# Side-chain replacements in a minibinder against ParE

The starting design is a helical minibinder of 85 residues, modelled against the plasmid stabilization protein ParE from Microbacteriaceae.

Target sequence: MYEITPPARADIVGILVASYDKFGWRVRDGYEELIATAIDAIVTDPIQIGVQEHPEFGLGIRAWHLRLSRDSVPADVRRIVTPRHIIFFREARDRVQILRVLHEAMSLPDQRY

Starting design: NEEEELEDELEELIEQAEEEIGEMSKEDARRFKRKLKILYDRLSEVASSERSKELLRKAAYVQPKLSSLISGSKKEILREIKGLQ

Structure prediction before any mutation:
Amino acid sequence: MYEITPPARADIVGILVASYDKFGWRVRDGYEELIATAIDAIVTDPIQIGVQEHPEFGLGIRAWHLRLSRDSVPADVRRIVTPRHIIFFREARDRVQILRVLHEAMSLPDQRY
Amino acid sequence: NEEEELEDELEELIEQAEEEIGEMSKEDARRFKRKLKILYDRLSEVASSERSKELLRKAAYVQPKLSSLISGSKKEILREIKGLQ
């Protein structure tokens, strides 16, 4: 199945809060839908076209750029025109773990903090 | 040549998928997705032209649309995300 880890939950909340503060509820709802669509895509097929391997970040670490889910969001939801966040995930045991949701500018390994 | 043949096949498949996606059954979407993956992998091995690179990029945008017709978890995931706030 899937799990959104505590760090990924914090990343998502940060995105939603910032989008609401800057652009209002329609854009925040658009991000909710986009992120949900992207996680659903990952859970459906964690090795599909567009998934990138990132072994330099750790064993089994993969990435899914939100832009790949942009056009799969329902037409009646505010479309995020240029998504810039990447979902990092891995498969563990019998589930997909969503590890982080980071802006592409922060793609360097020092996210380990 | 092999690259041009793969380019033509992948392009045709992408066009068919985009044209038919509004009426596809889940089974149709699975068949398109499987064919798309096979052509993607084969073209990736020999890709050298800008046309090949563009077609591979397009395939990465089309496949998630096919996957959305197959998946069943989005409502649950969306509910969880809305509950984070």
């Amino acid at each position: 199945m899937y799990e959104i880890t505590p760090p990924a939950r914090a990343d998502i909340v940060g995105i939603l809060v910032a989008s609401y503060d800057k652009f209002g509820w329609r854009v925040r709802d658009g991000y909710e839908e986009l992120i949900a669509t992207a996680i659903d895509a990952i859970v459906t097929d964690p090795i599909q076209i567009g998934v990138q391997e990132h072994p330099e970040f750790g064993l089994g670490i993969r990435a899914w750029h939100l832009r790949l889910s942009r056009d799969s969001v329902p037409a009646d939801v505010r479309r995020i025109v240029t998504p810039r966040h990447i979902i990092f995930f891995r498969e563990a045991r019998d589930r997909v773990q969503i590890l982080r949701v980071l802006h592409e500018a922060m793609s360097l390994p020092d996210q380990r903090y | 040549n092999e690259e041009e043949e793969l380019e033509d096949e992948l392009e045709e498949l992408i066009e068919q998928a985009e044209e038919e996606i509004g009426e596809m059954s889940k089974e149709d979407a699975r068949r398109f997705k499987r064919k798309l993956k096979i052509l993607y992998d084969r073209l990736s091995e020999v890709a050298s032209s800008e046309r090949s690179k563009e077609l591979l990029r397009k395939a990465a945008y089309v496949q998630p649309k096919l996957s959305s017709l197959i998946s069943g978890s989005k409502k649950e995931i969306l509910r969880e995300i809305k509950g984070l706030q």

Binder helix 4 lies along the target's helices, with I77, L78 and I81 around target A36, and K74 and K82 pairing with target E33 and E32. Binder helices 2 and 3 meet the target loop bearing Q48 and I49, and helix 3 also reaches target W64, R67 and L68.

All structures, and all verdicts on binding, come from computation rather than measurement. Each round makes replacements in the binder's parent sequence, the best design so far.

## Round 1

Replacing A to L at position 60, Q to L at 63 and Q to W at 85 is predicted to be very damaging. In helix 3, L60 packs against target I49, but L63 cannot keep the glutamine's hydrogen bond to that residue's backbone. The terminal W85 adds contact with target V17 and Y20, yet the set still fails to pay off.

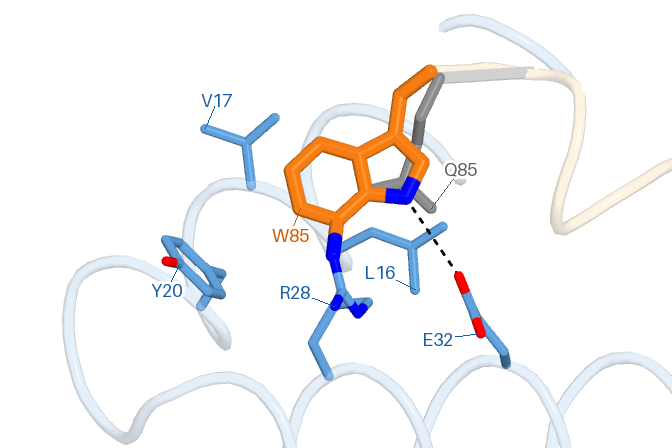
Q to W at position 85 near target L16, V17, Y20, R28 and E32, with the old side chain gray, the new one orange and target residues blue. Each close-up shows one of several predicted models, with close polar atoms joined by dashes; the text counts only contacts that most of the models share.

## Round 2

With S to T at position 73 and K to R at 82, predicted affinity is essentially unchanged. In helix 4, T73 gains a hydrogen bond to target D40, and R82 preserves the salt bridge to target E32. Both replacements conserve the original chemistry, and the parent stays.

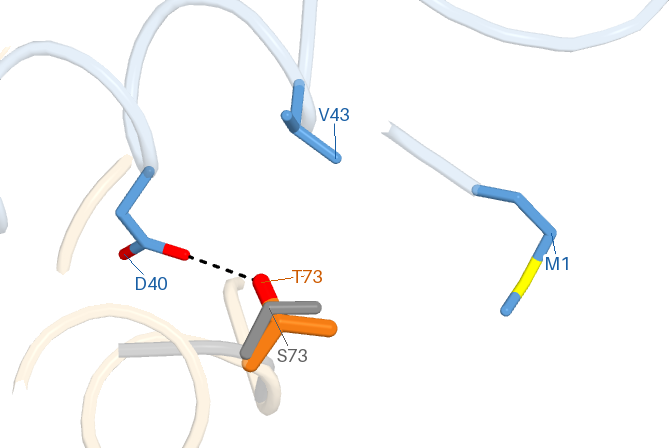
S to T at position 73 beside target M1, D40 and V43.

## Round 3

The design with K to F at position 82 and L to A at 84 ranks far lower, and no reliable bound arrangement emerges. Phenylalanine cannot pair with target E32 as lysine does, and alanine is probably too short to cover target R9, I12 and V13. Either loss could be responsible.

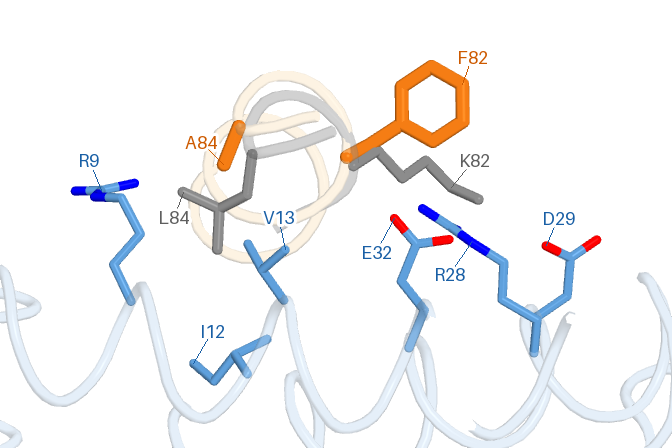
L to A at position 84 and K to F at 82, with target R9, I12, V13, R28, D29 and E32.

## Round 4

Predicted affinity falls with S to Q at position 73 and I to Y at 77. Q73 only grazes target D40, while Y77 keeps the isoleucine's partners and adds target V43. However, binder K74 loses its backbone hydrogen bond to target D40, and binder L84 leaves target V13, suggesting that the added bulk shifts helix 4.

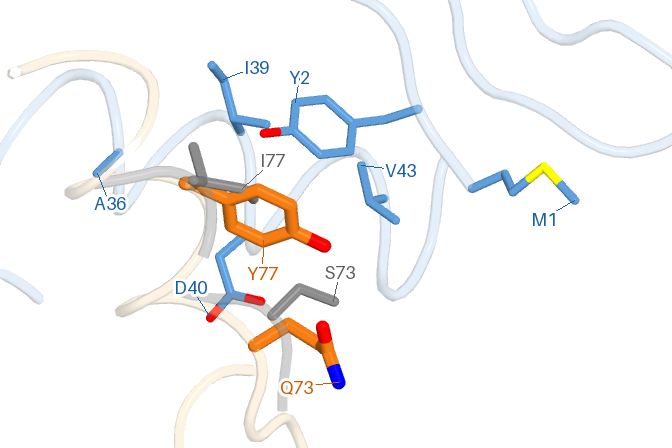
I to Y at position 77 and S to Q at 73, with target Y2, A36, I39, D40 and V43.

## Round 5

Changing Q to M at position 63 and S to E at 73 gives a design predicted to bind much worse. M63 loses hold of target Q48 and I49, and binder L36 and Y40 also leave target I49. E73 places a negative charge near target D40, which may add repulsion.

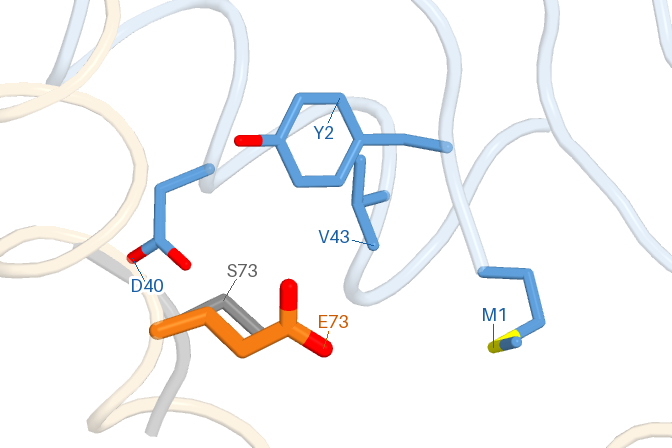
S to E at position 73 near target M1, Y2, D40 and V43.

## Round 6

Together, A to R at position 59 and K to N at 82 are predicted to be severely damaging, leaving the binder's placement uncertain. Neutral asparagine gives up the salt bridge to target E32. Arginine brings a long, charged side chain where alanine only brushes the hydrophobic target I49.

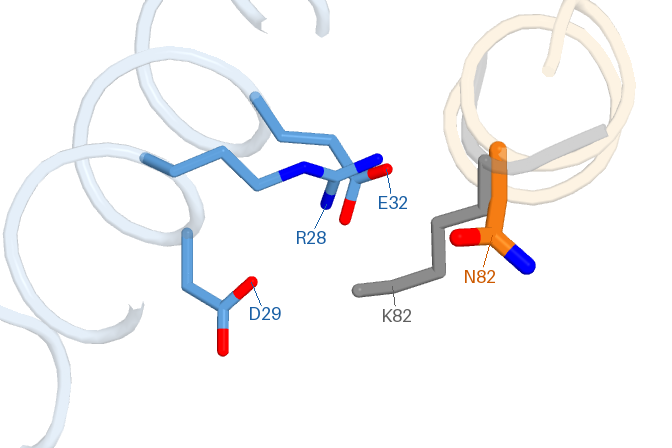
K to N at position 82 near target R28, D29 and E32.

## Round 7

Predicted affinity rises with K to R at position 65 and E to Q at 80, and both enter the parent sequence. In helix 3, R65 rests against target D71, an acidic residue the lysine hardly reaches. Q80 keeps the hydrogen bond to target Y2 but loses the salt bridge to target R9 and the contact with target I4. The gain may come from the arginine, though neither replacement is tried alone.

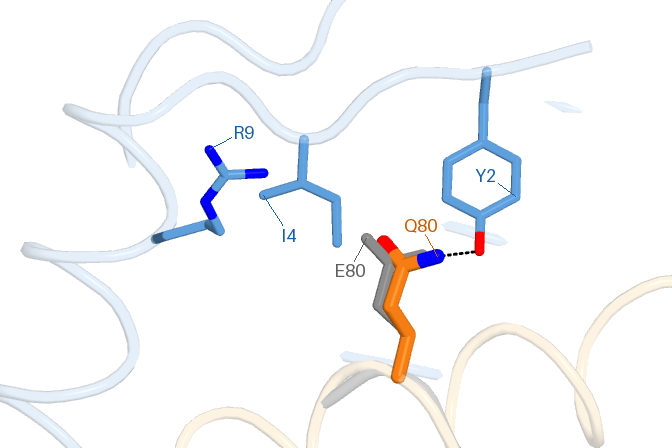
E to Q at position 80 beside target Y2, I4 and R9.

## Round 8

S to H at position 71 and I to M at 81 send the design far down the ranking, with no dependable model of the complex. In the parent, the small loop residue S71 hydrogen bonds to target D40 and touches target T44, while I81 sits against target I35 and A36. A ring or a longer, flexible chain may fit these sites poorly.

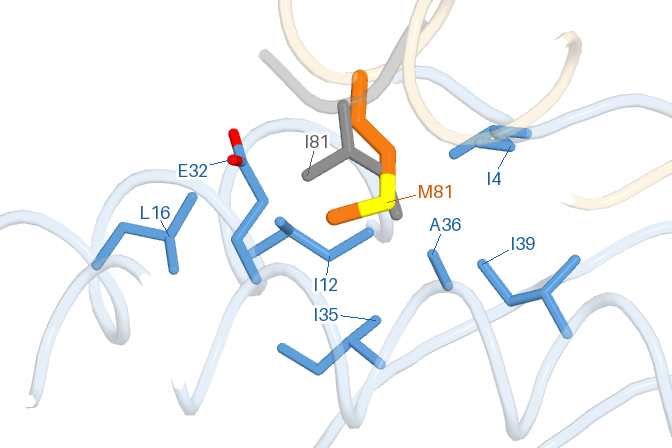
I to M at position 81 among target I4, I12, L16, E32, I35, A36 and I39.

## Round 9

The variant carrying Y to H at position 61 and P to K at 64 is predicted to bind worse. The smaller, more polar H61 loses the tyrosine's packing against target R67 and L68. K64 gives up target W64 and only skims target L68, so helix 3 appears to lose its grip on this patch.

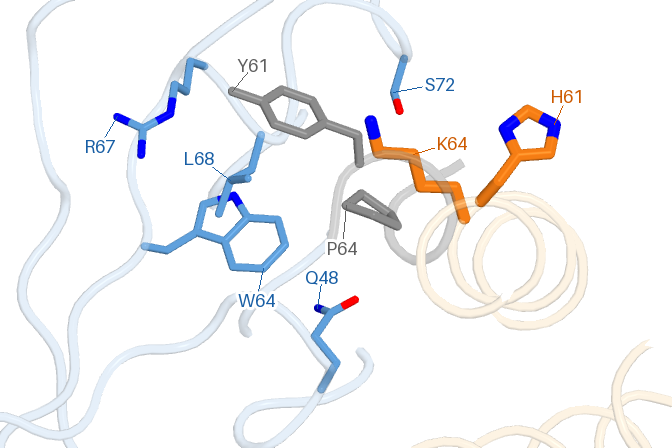
P to K at position 64 and Y to H at 61, with target Q48, W64, R67, L68 and S72.

## Round 10

With A to N at position 60 and Q to M at 63, predicted affinity drops steeply. Neither new residue keeps a stable contact. Binder L36 leaves target I49, and binder Y61 leaves target R67 and L68. The resemblance to round 5 casts suspicion on the shared methionine.

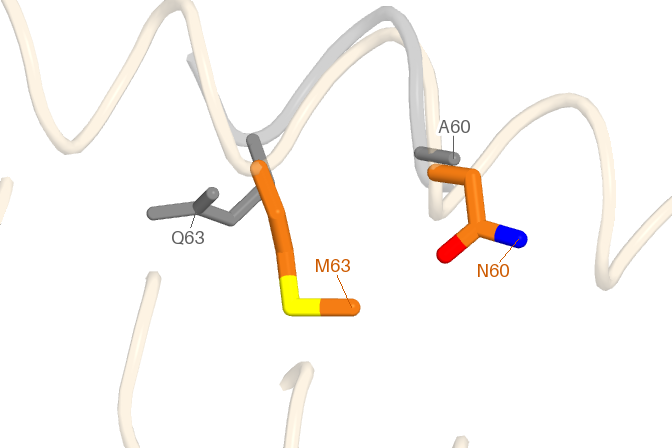
Q to M at position 63 and A to N at 60, with the old binder laid onto the new pose and no target residue near enough to draw.

## Round 11

Replacing S to V at position 67 and E to S at 76 is predicted to be advantageous, and both are carried forward. V67 trades a hydrogen bond to target Q48 for packing against target A41 and T44, whose methyl groups suit a small hydrophobic partner. In helix 4, S76 hydrogen bonds to target Y2, which the glutamate scarcely contacts.

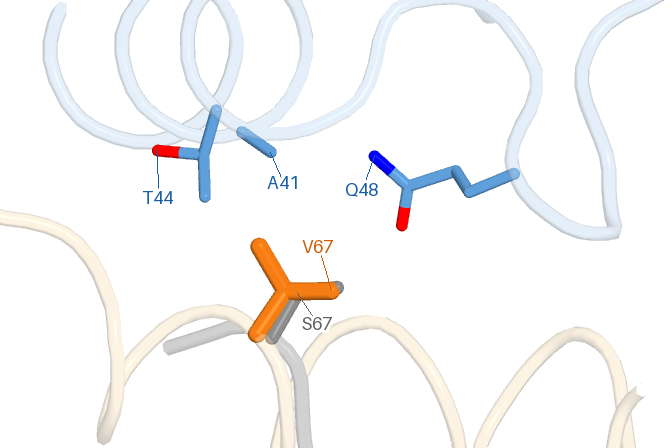
S to V at position 67 beside target A41, T44 and Q48.

## Round 12

The combination of Q to S at position 63, P to A at 64 and L to I at 84 ranks higher and becomes the parent sequence. Each new residue has fewer partners: S63 keeps target I49 but loses the backbone hydrogen bond, A64 keeps target W64, and I84 keeps target R9 and V13. Meanwhile, binder K37 and A60 settle against target I49, and binder V67 against target Q48. Smaller side chains may let helix 3 sit closer to this loop.

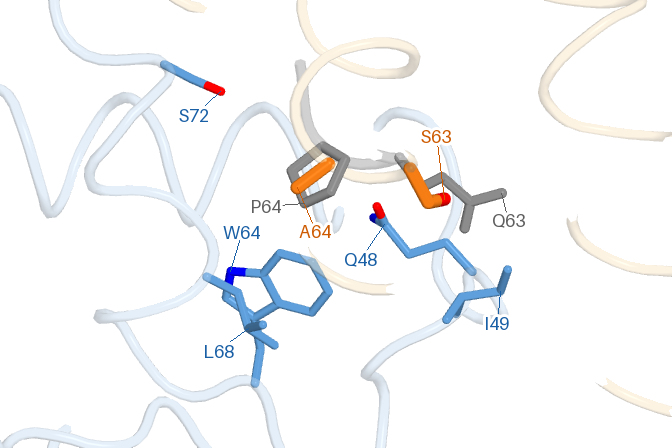
P to A at position 64 and Q to S at 63, with target Q48, I49, W64, L68 and S72.

## Round 13

A to M at position 64, I to Y at 77 and K to N at 82 yield a design that ranks far lower and has no convincing bound position. Methionine may crowd target W64, tyrosine adds bulk near target A36, and asparagine removes the charge facing target E32. Their separate effects cannot be told apart.

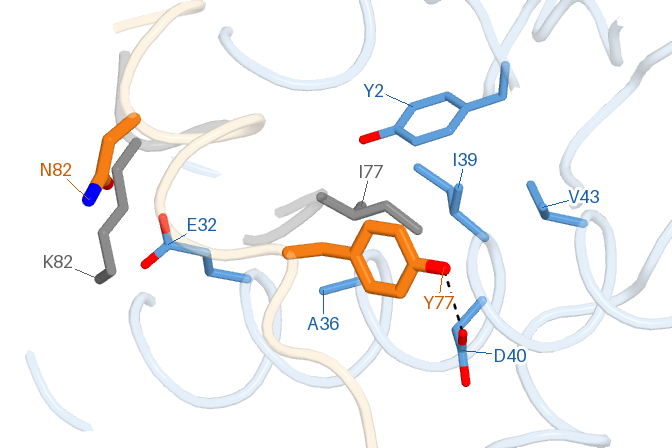
I to Y at position 77 and K to N at 82, with target Y2, E32, A36, I39, D40 and V43.

## Round 14

Predicted affinity falls sharply after A to K at position 59 and Q to M at 80. K59 reaches target I49, but M80 retains only glancing contact with target Y2 and I4. Binder L36, R65 and I70 lose their contacts with target I49, D71 and T44 respectively, hinting at a wider shift.

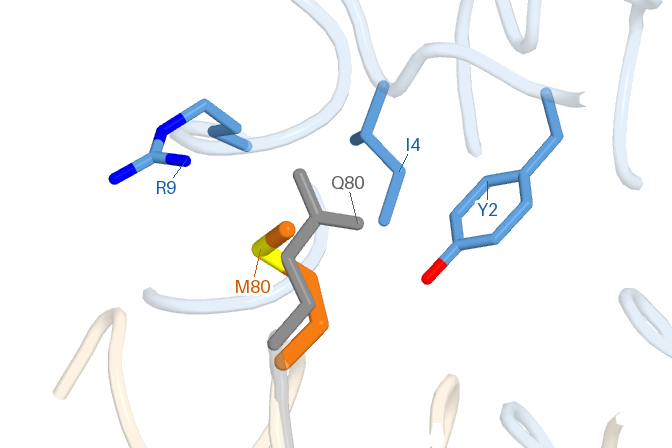
Q to M at position 80 near target Y2, I4 and R9.

## Round 15

R to Q at position 30 and K to R at 75 are predicted to be tolerated, with no real change in rank. Neither position, in helices 2 and 4 respectively, holds the target before or after, which probably explains the indifference. The parent is retained.

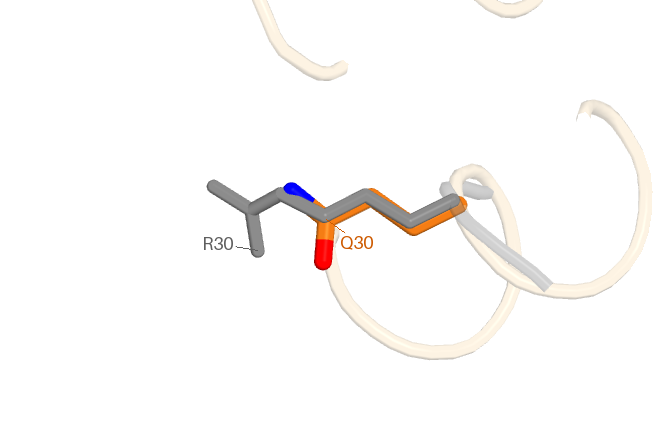
R to Q at position 30, with no target residue close enough to draw.

## Round 16

With L to M at position 36, S to Y at 71 and K to R at 82, the design is predicted to bind far worse. M36 still meets target I49, and R82 still pairs with target E32. Y71, however, loses the hydrogen bond to target D40, and both it and binder I70 pull away from target T44. Since R82 is tolerated in round 2, the bulky tyrosine is the likeliest cause.

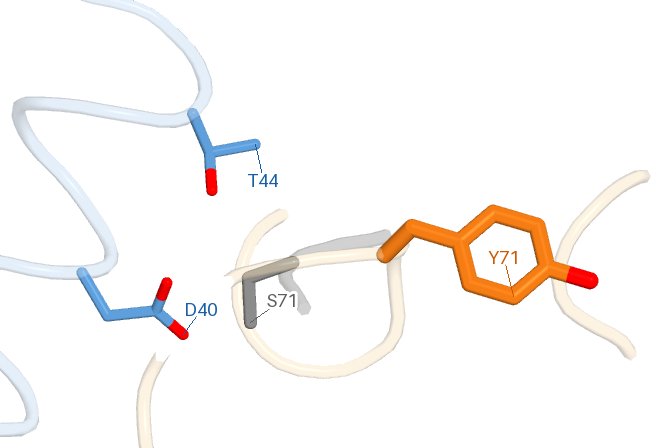
S to Y at position 71 beside target D40 and T44.

## Round 17

Changing I to M at position 77 and L to F at 78 is predicted to be highly damaging. M77 keeps the same partners, but F78 loses target A36 and only brushes target E32. Binder S73 also loses its backbone hydrogen bond to target D40, so the ring may be unsettling helix 4.

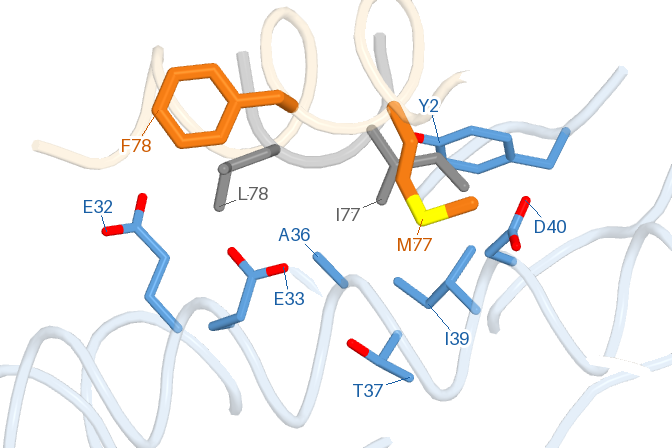
I to M at position 77 and L to F at 78, with target Y2, E32, E33, A36, T37, I39 and D40.

## The resulting design

The best design comes from round 12 and carries the replacements of rounds 7, 11 and 12. It ranks far above the start, with a confidently predicted interface.

Final sequence: NEEEELEDELEELIEQAEEEIGEMSKEDARRFKRKLKILYDRLSEVASSERSKELLRKAAYVSARLVSLISGSKKSILRQIKGIQ

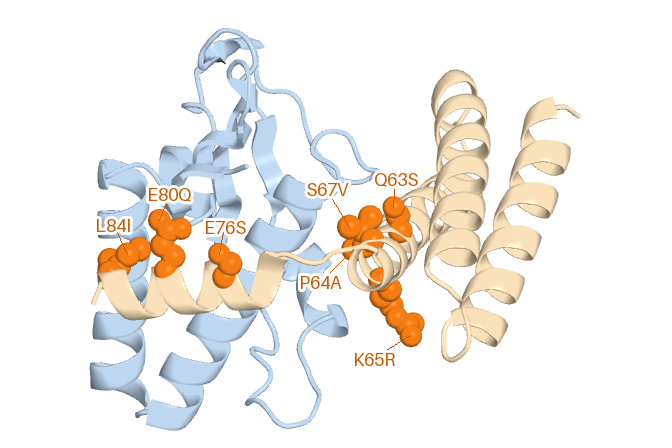
The final complex, with the target pale blue, the binder pale orange and side chains that differ from the start as orange spheres.

## What ParE wants from a binder

Because replacements come in groups, preferences at single positions are inferences. On helix 4, the predictions favor branched aliphatic residues at 77, 78 and 81 around target A36, and at 84 against target V13. They favor positive charges at 74 and 82, facing target E33 and E32, and neutral polar residues at 76 and 80 beside target Y2. A small serine at 71 suits target D40.

On helix 3, they favor small residues at 59, 60, 63 and 64, which may let target I49 nestle against helices 2 and 3. Binder Y61 suits target R67 and L68, binder R65 suits target D71, and binder V67 suits target A41 and T44.

The predictions argue against rings at 71, 77 and 78, long hydrophobic chains at 63, and loss of the positive charge at 82. Against this target, they tend to reward a compact fit over added bulk.